The target is a protein from Pseudomonadota, annotated as a transporter. Its binding site is a methionine-rich patch of strands bordered by loops, and the binder is a nanobody. Every structure and binding outcome described here comes from computation, not experiment.

Target: MKKYVWAGLAALLISLSAQAKDVKVSDAWSRATAPGQDAGMLQAVITSKKDAKLVGASSKACASVELHSMVTEGGMMKMRQVEAIDLPAGEAVDLGAQGYHLMLIGLKKPLKEGKKVAVTLQLRQADGKMKKVKVSAKVRGMTDSKPQAKHEHMEQHKEMTQHEHMDMHEKMQH

Starting nanobody: QVQLQESGGGLVQPGGSLRLSCAASGTDVEYSYLGWYRQAPGKERELVASIYGPDHTYYAESVEGRFTISRDNVKNTLYLQMNSLKPEDTAMYYCRDEPSGSWGQGTQVTVSS

Computed backbone of the complex, before any changes:
Amino acid sequence: MKKYVWAGLAALLISLSAQAKDVKVSDAWSRATAPGQDAGMLQAVITSKKDAKLVGASSKACASVELHSMVTEGGMMKMRQVEAIDLPAGEAVDLGAQGYHLMLIGLKKPLKEGKKVAVTLQLRQADGKMKKVKVSAKVRGMTDSKPQAKHEHMEQHKEMTQHEHMDMHEKMQH
Amino acid sequence: QVQLQESGGGLVQPGGSLRLSCAASGTDVEYSYLGWYRQAPGKERELVASIYGPDHTYYAESVEGRFTISRDNVKNTLYLQMNSLKPEDTAMYYCRDEPSGSWGQGTQVTVSS
Repeated sequence: MKKYVWAGLAALLISLSAQAKDVKVSDAWSRATAPGQDAGMLQAVITSKKDAKLVGASSKACASVELHSMVTEGGMMKMRQVEAIDLPAGEAVDLGAQGYHLMLIGLKKPLKEGKKVAVTLQLRQADGKMKKVKVSAKVRGMTDSKPQAKHEHMEQHKEMTQHEHMDMHEKMQH
Repeated sequence: QVQLQESGGGLVQPGGSLRLSCAASGTDVEYSYLGWYRQAPGKERELVASIYGPDHTYYAESVEGRFTISRDNVKNTLYLQMNSLKPEDTAMYYCRDEPSGSWGQGTQVTVSS
């Protein structure tokens, strides 16, 4: 009885870990959209245990999702749709740091700060098998940037917002 | 680094027209997701128009049919043609490059008799 209960808990944890262990998605986020804005952008960190490619995505929040890359040609950044994003085995792929993002096109409702948006990723593993991964992304403020390291920083976020106010003042200065 | 600079604002009578320009560097306007936003005193900044990809444009309902977003890929410049201006269009207008999150400094549009 006692060992079975422990084994049951371990099996439950293994089951959750097995679903998360093959592909782990962390730091998924999007900026809030302005009133009237019909497209959003989502980033995340994706780690796959096996060599895989991210080949698509979908969401009930929008009409379609596109994979995009920011490339530099002739000294100019260009946003281009790509068919796949490589996920080398065991490597944490930070989409934003690698110059990628997911574009949520035809938003059905605004992305509101403090809410979440769900996206389903389509991965092709090296053996050709397809895998779907559900992701819940946090919606941040319209001016927020990348997540900071974990360090009790609701206050740091507010301090960053005050410093961002000075930066926003500079950007908004005419 | 993406930099944006708006120009073309000013004082205009109701029914008048203005064309706003947003000169961009560090990003290619043909291959970016760009938007015009506006902020009136005491109000939230709101999207006015956006453009991305070949022919994807979006307009706020309040400006549909009066404003036209466009770009000049040779000059690397985003435009907002504003026709039939109304007092409620009075605001600071900003361009934004959505992938980078960068804003311009803004240009003031004032519609008054």

Numbering runs sequentially along each chain rather than by an antibody scheme. At the outset, the binder's CDR1 loop forms backbone hydrogen bonds with target Met77 and Met79, CDR2 reaches Met103 and Ile105, and CDR3 lies by Arg31 and Met41. Each round modifies the current lead, initially this starting design, and is judged against it.

## Round 1: position 98

With valine in place of Glu98 in CDR3, predicted binding is reduced. Valine packs against target Met41, but the hydrogen bond from the binder's backbone to Arg31 disappears. An acidic side chain may suit this positively charged neighbor better.

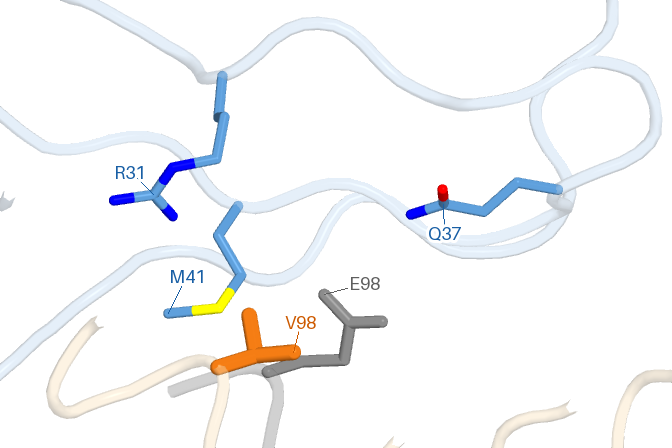
Valine in place of Glu98 near target Arg31 and Met41, with the old side chain gray, the new one orange and target residues blue. Throughout, dashed lines are the polar contacts of just the one model drawn; only those that persist from model to model count as bonds in the text.

## Round 2: position 33

Aspartate in place of Tyr33 in CDR1 is expected to hurt badly. Tyrosine hydrogen-bonds to target Gln37 and the Ala39 backbone while packing against Ala39, Met79 and Met103. The variant yields no reliable pose, plausibly because a short, charged group cannot cover this largely nonpolar surface.

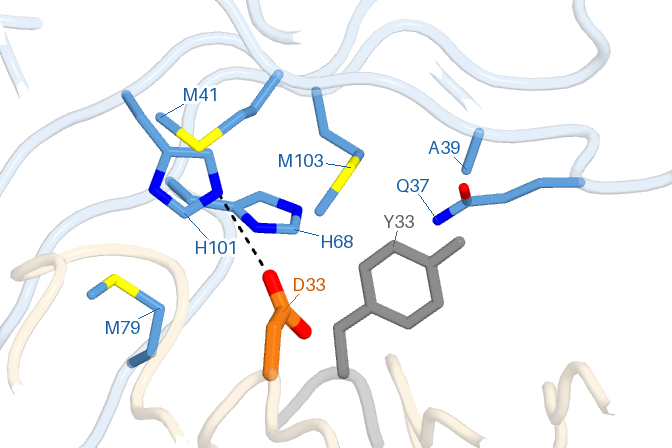
Aspartate in place of Tyr33, with target Gln37, Ala39, Met79 and Met103.

## Round 3: position 99

Isoleucine in place of Pro99 in CDR3 comes out ahead in the prediction. Proline rests on target Met41 and Met70; isoleucine keeps Met41 and trades Met70 for Met79 and His101. Its branched hydrocarbon probably nestles better among the flexible methionines. The pose also shifts, bringing binder Tyr37 against target Thr143 and binder Tyr58 against Ala34. This variant becomes the current lead.

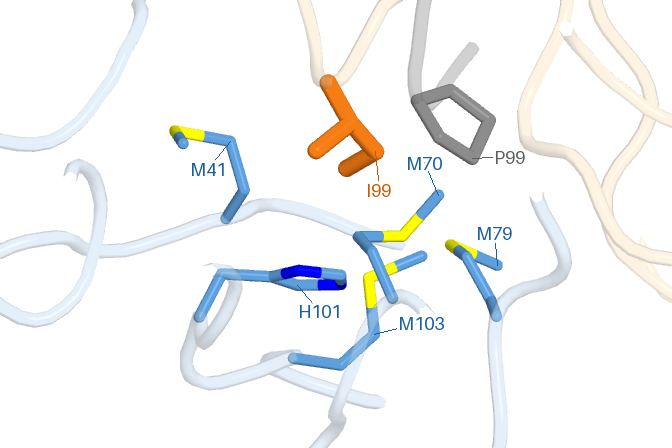
Isoleucine in place of Pro99, with target Met41, Met70, Met79 and His101.

## Round 4: positions 54, 55, 98 and 99

Lysine in place of Pro54, serine in place of Asp55, glutamine in place of Glu98 and phenylalanine in place of Ile99 together fall far behind in the prediction. The first two positions, in CDR2, have no stable target contact in the lead, whereas the others engage Arg31 and the Met41 patch. No dependable pose emerges, and no single substitution can be blamed.

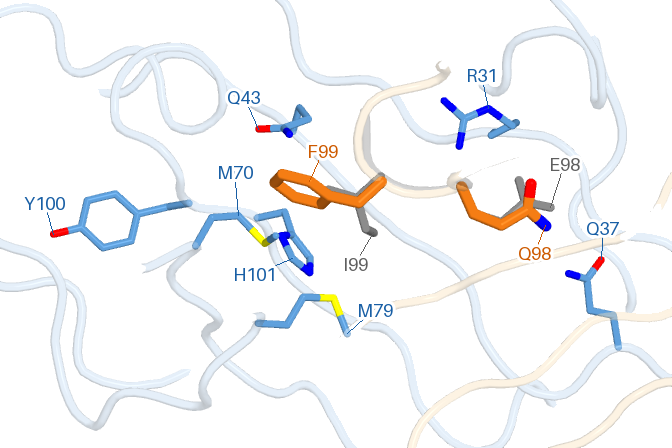
Phenylalanine in place of Ile99 and glutamine in place of Glu98, laid onto the earlier pose near target Arg31, Met79 and His101.

## Round 5: positions 33 and 58

Given threonine in place of Tyr33 and tryptophan in place of Tyr58, predicted binding is sharply reduced. Threonine only grazes tyrosine's partners on the target. In CDR2, tryptophan keeps target Gly36 and exchanges Ala34 and Gln37 for packing and a hydrogen bond at Pro35. The pose shifts, and binder Gly26 and Tyr31 lose their backbone bonds to Met77 and Met79, so the disturbance spreads beyond the substituted positions.

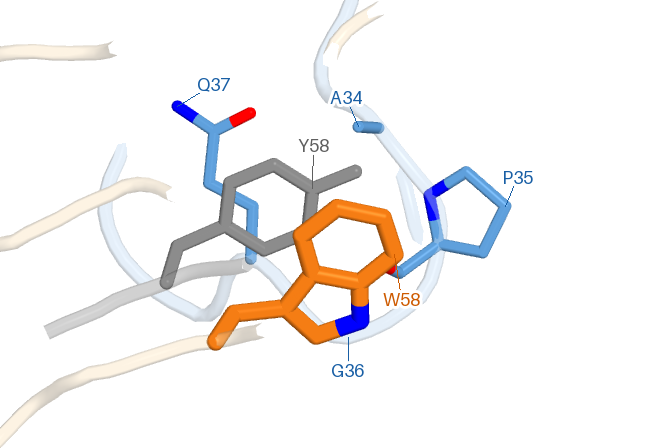
Tryptophan in place of Tyr58 beside target Ala34, Pro35, Gly36 and Gln37.

## Round 6: position 100

Threonine in place of Ser100 in CDR3 leaves predicted binding essentially unchanged. Serine has no lasting contact, and threonine merely brushes target Arg31 and Met77, while binder Tyr37 leaves Thr143. The lead keeps serine.

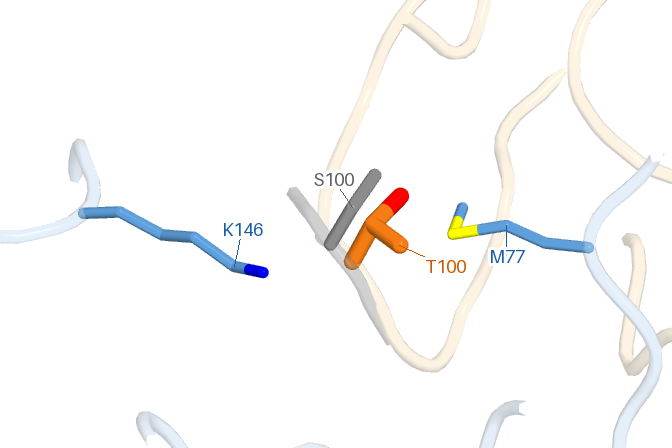
Threonine in place of Ser100, with target Met77 and Lys146.

## Round 7: positions 31, 33, 50 and 96

Phenylalanine in place of Tyr31, serine in place of Tyr33, glutamine in place of Ser50 and lysine in place of Arg96 are expected to hurt severely as a set. In the lead, Tyr31 packs on target Lys78, Ser50 skims Gln37, and Arg96 hydrogen-bonds to the backbone of Met142 and Thr143. The variant has no credible pose. Losing the Tyr33 ring is a likely contributor, though it is not isolated here.

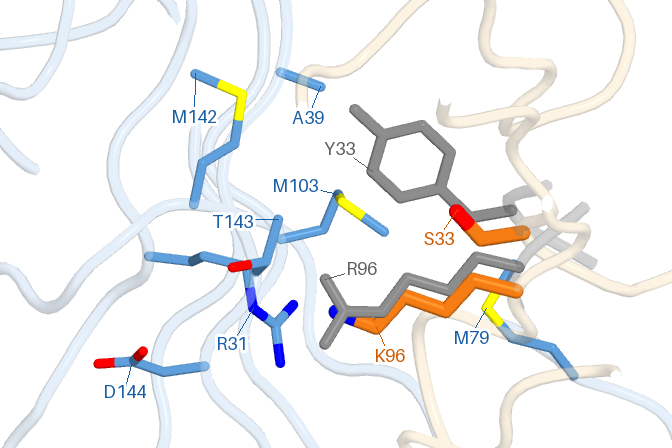
Lysine in place of Arg96 and serine in place of Tyr33, with target Ala39, Met103, Met142 and Thr143.

## Round 8: positions 28, 33, 58 and 96

A variant with asparagine in place of Asp28, alanine in place of Tyr33, leucine in place of Tyr58 and lysine in place of Arg96 comes out far behind in the prediction. Neutral asparagine retains the backbone bond to target Met77 but forfeits the salt bridge to Lys78. Alanine and lysine hardly reach the target, and leucine packs on Asp38 instead of Ala34, Gly36 and Gln37. New framework contacts apparently cannot compensate.

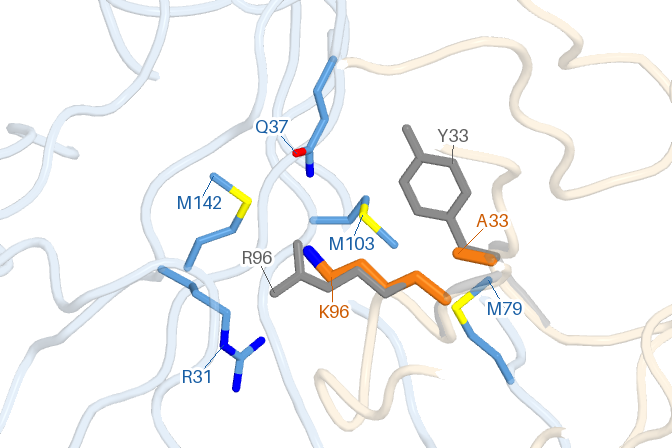
Lysine in place of Arg96 and alanine in place of Tyr33, with the old binder laid onto the new pose near target Arg31, Met103 and Met142.

## Round 9: position 98

Predicted binding is reduced by leucine in place of Glu98. The backbone bond to target Arg31 survives, so the contacts do not explain the decline. Leucine and valine both remove a negative charge, which may offset the repulsion between binder Arg96 and target Arg31.

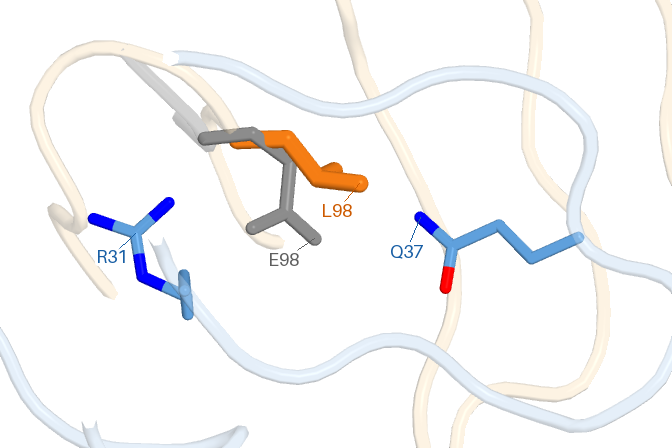
Leucine in place of Glu98 near target Arg31 and Gln37.

## Round 10: positions 26 and 98

With isoleucine in place of Gly26 and aspartate in place of Glu98, predicted binding is improved. Isoleucine preserves glycine's backbone bond to target Met77 and adds nonpolar packing against that residue. Aspartate retains both the charge and the backbone bond to Arg31, while binder Tyr52 loses a hydrogen bond to target Glu66. The added packing is a plausible cause, but neither substitution is tested alone. Both enter the current lead.

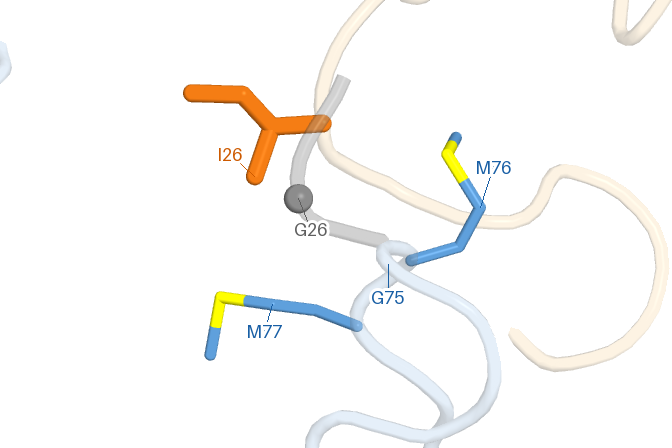
Isoleucine in place of Gly26 beside target Gly75, Met76 and Met77.

## Round 11: position 100

On this lead, threonine in place of Ser100 makes no appreciable difference to predicted binding. Its extra methyl group adds only a glancing contact with target Met77, and serine stays.

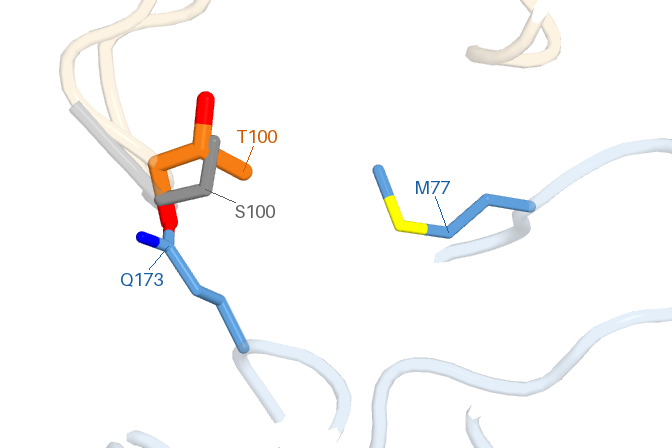
Threonine in place of Ser100, with target Met77 and Gln173.

## Round 12: positions 54 and 100

Lysine in place of Pro54, paired with threonine in place of Ser100, greatly reduces predicted binding. Neither engages the target firmly, yet the pose shifts and binder His56 loses its hydrogen bond to target Asp38. Since threonine alone is neutral, suspicion falls on position 54, where proline's rigid ring may hold CDR2 in shape.

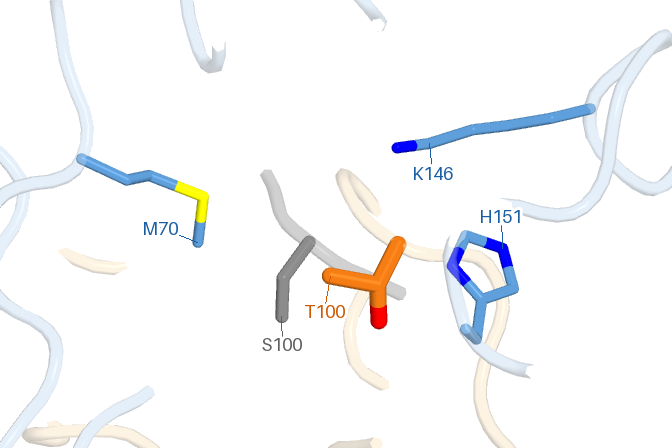
Threonine in place of Ser100, with target Met70, Lys146 and His151.

## Round 13: positions 27, 57, 98 and 100

Valine in place of Thr27, isoleucine in place of Thr57, glutamate in place of Asp98 and threonine in place of Ser100 are together expected to help. Position 27 still only grazes target Met76 and Met77, position 98 keeps its backbone bond to Arg31, and the others make no persistent contact. The contacts leave this gain unexplained. All four pass into the current lead.

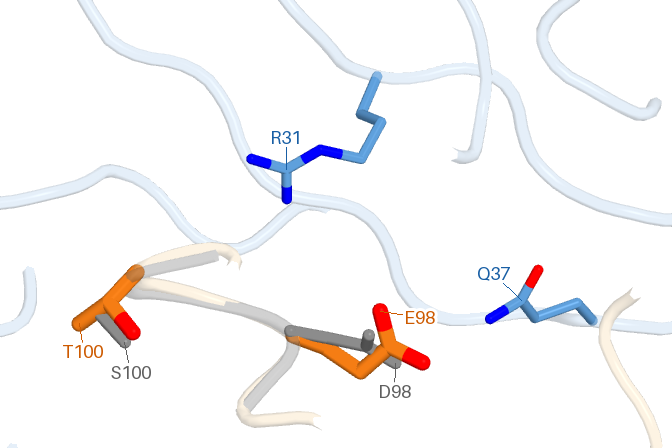
Glutamate in place of Asp98 and threonine in place of Ser100, with target Arg31 and Gln37.

## Round 14: positions 27, 31, 33 and 50

Threonine in place of each of Val27, Tyr31 and Ser50, with valine in place of Tyr33, comes out behind in the prediction. Positions 27 and 50 remain marginal. Thr31 bonds to and packs on target Met79 but abandons Lys78, and binder Asp28 loses its salt bridge there. Val33 packs on Met79 and Met103 without tyrosine's hydrogen bonds, and binder Ile99 leaves Met41.

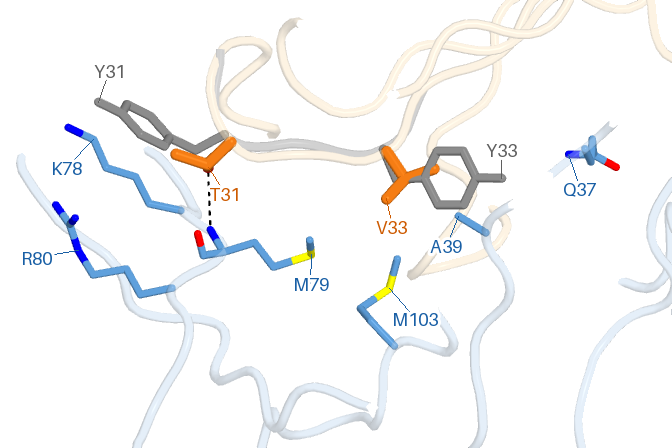
Valine in place of Tyr33 and threonine in place of Tyr31, with target Gln37, Lys78, Met79 and Met103.

## Round 15: position 33

Valine in place of Tyr33, on its own, is expected to hurt. It packs only against target Met79, giving up the bonds to Gln37 and Ala39, and binder Ile99 again loses Met41. Nonpolar character seems insufficient without tyrosine's reach and hydroxyl group.

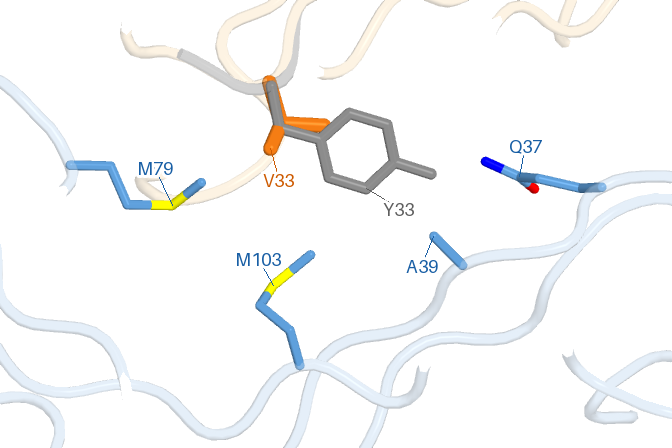
Valine in place of Tyr33, with target Gln37, Ala39, Met79 and Met103.

## What the predictions favor

The best design is the round 13 lead, which has a confidently modelled interface and comes out far ahead of the start in the prediction. It carries the new residues Ile26, Val27, Ile57, Ile99 and Thr100.

Final nanobody: QVQLQESGGGLVQPGGSLRLSCAASIVDVEYSYLGWYRQAPGKERELVASIYGPDHIYYAESVEGRFTISRDNVKNTLYLQMNSLKPEDTAMYYCRDEITGSWGQGTQVTVSS

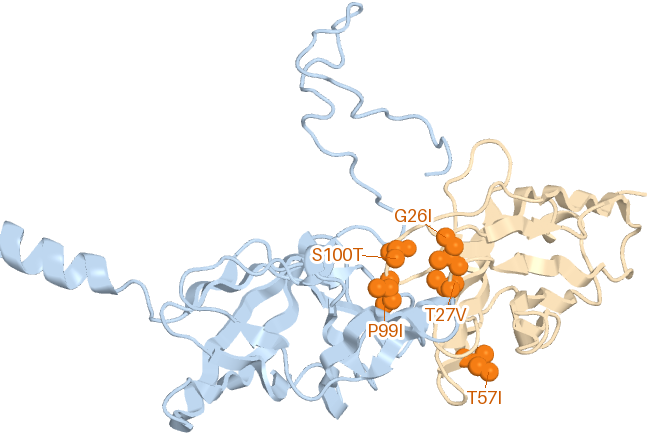
The final complex, with the target pale blue, the binder pale orange and side chains that differ from the start as orange spheres.

The predictions favor nonpolar packing on the target's methionines, framed by hydrogen bonds. Binder Tyr33 supplies both, spanning target Gln37, Ala39 and Met103. Isoleucine at binder position 99 suits Met41, Met79 and His101, and position 98 does best with an acidic residue near Arg31.

Other features have support only from combined substitutions. Binder Ile26, Asp28 and Tyr31 pair with the backbone of target Met77 and Met79, adding nonpolar packing and a salt bridge to Lys78. Binder Tyr58 covers the loop around Gly36, Arg96 bonds to the Met142 backbone, and Pro54 may support CDR2. Position 100 accepts serine or threonine.

The changes to avoid, on these predictions, are smaller side chains at position 33, nonpolar ones at position 98 and, more tentatively, lysine at position 54.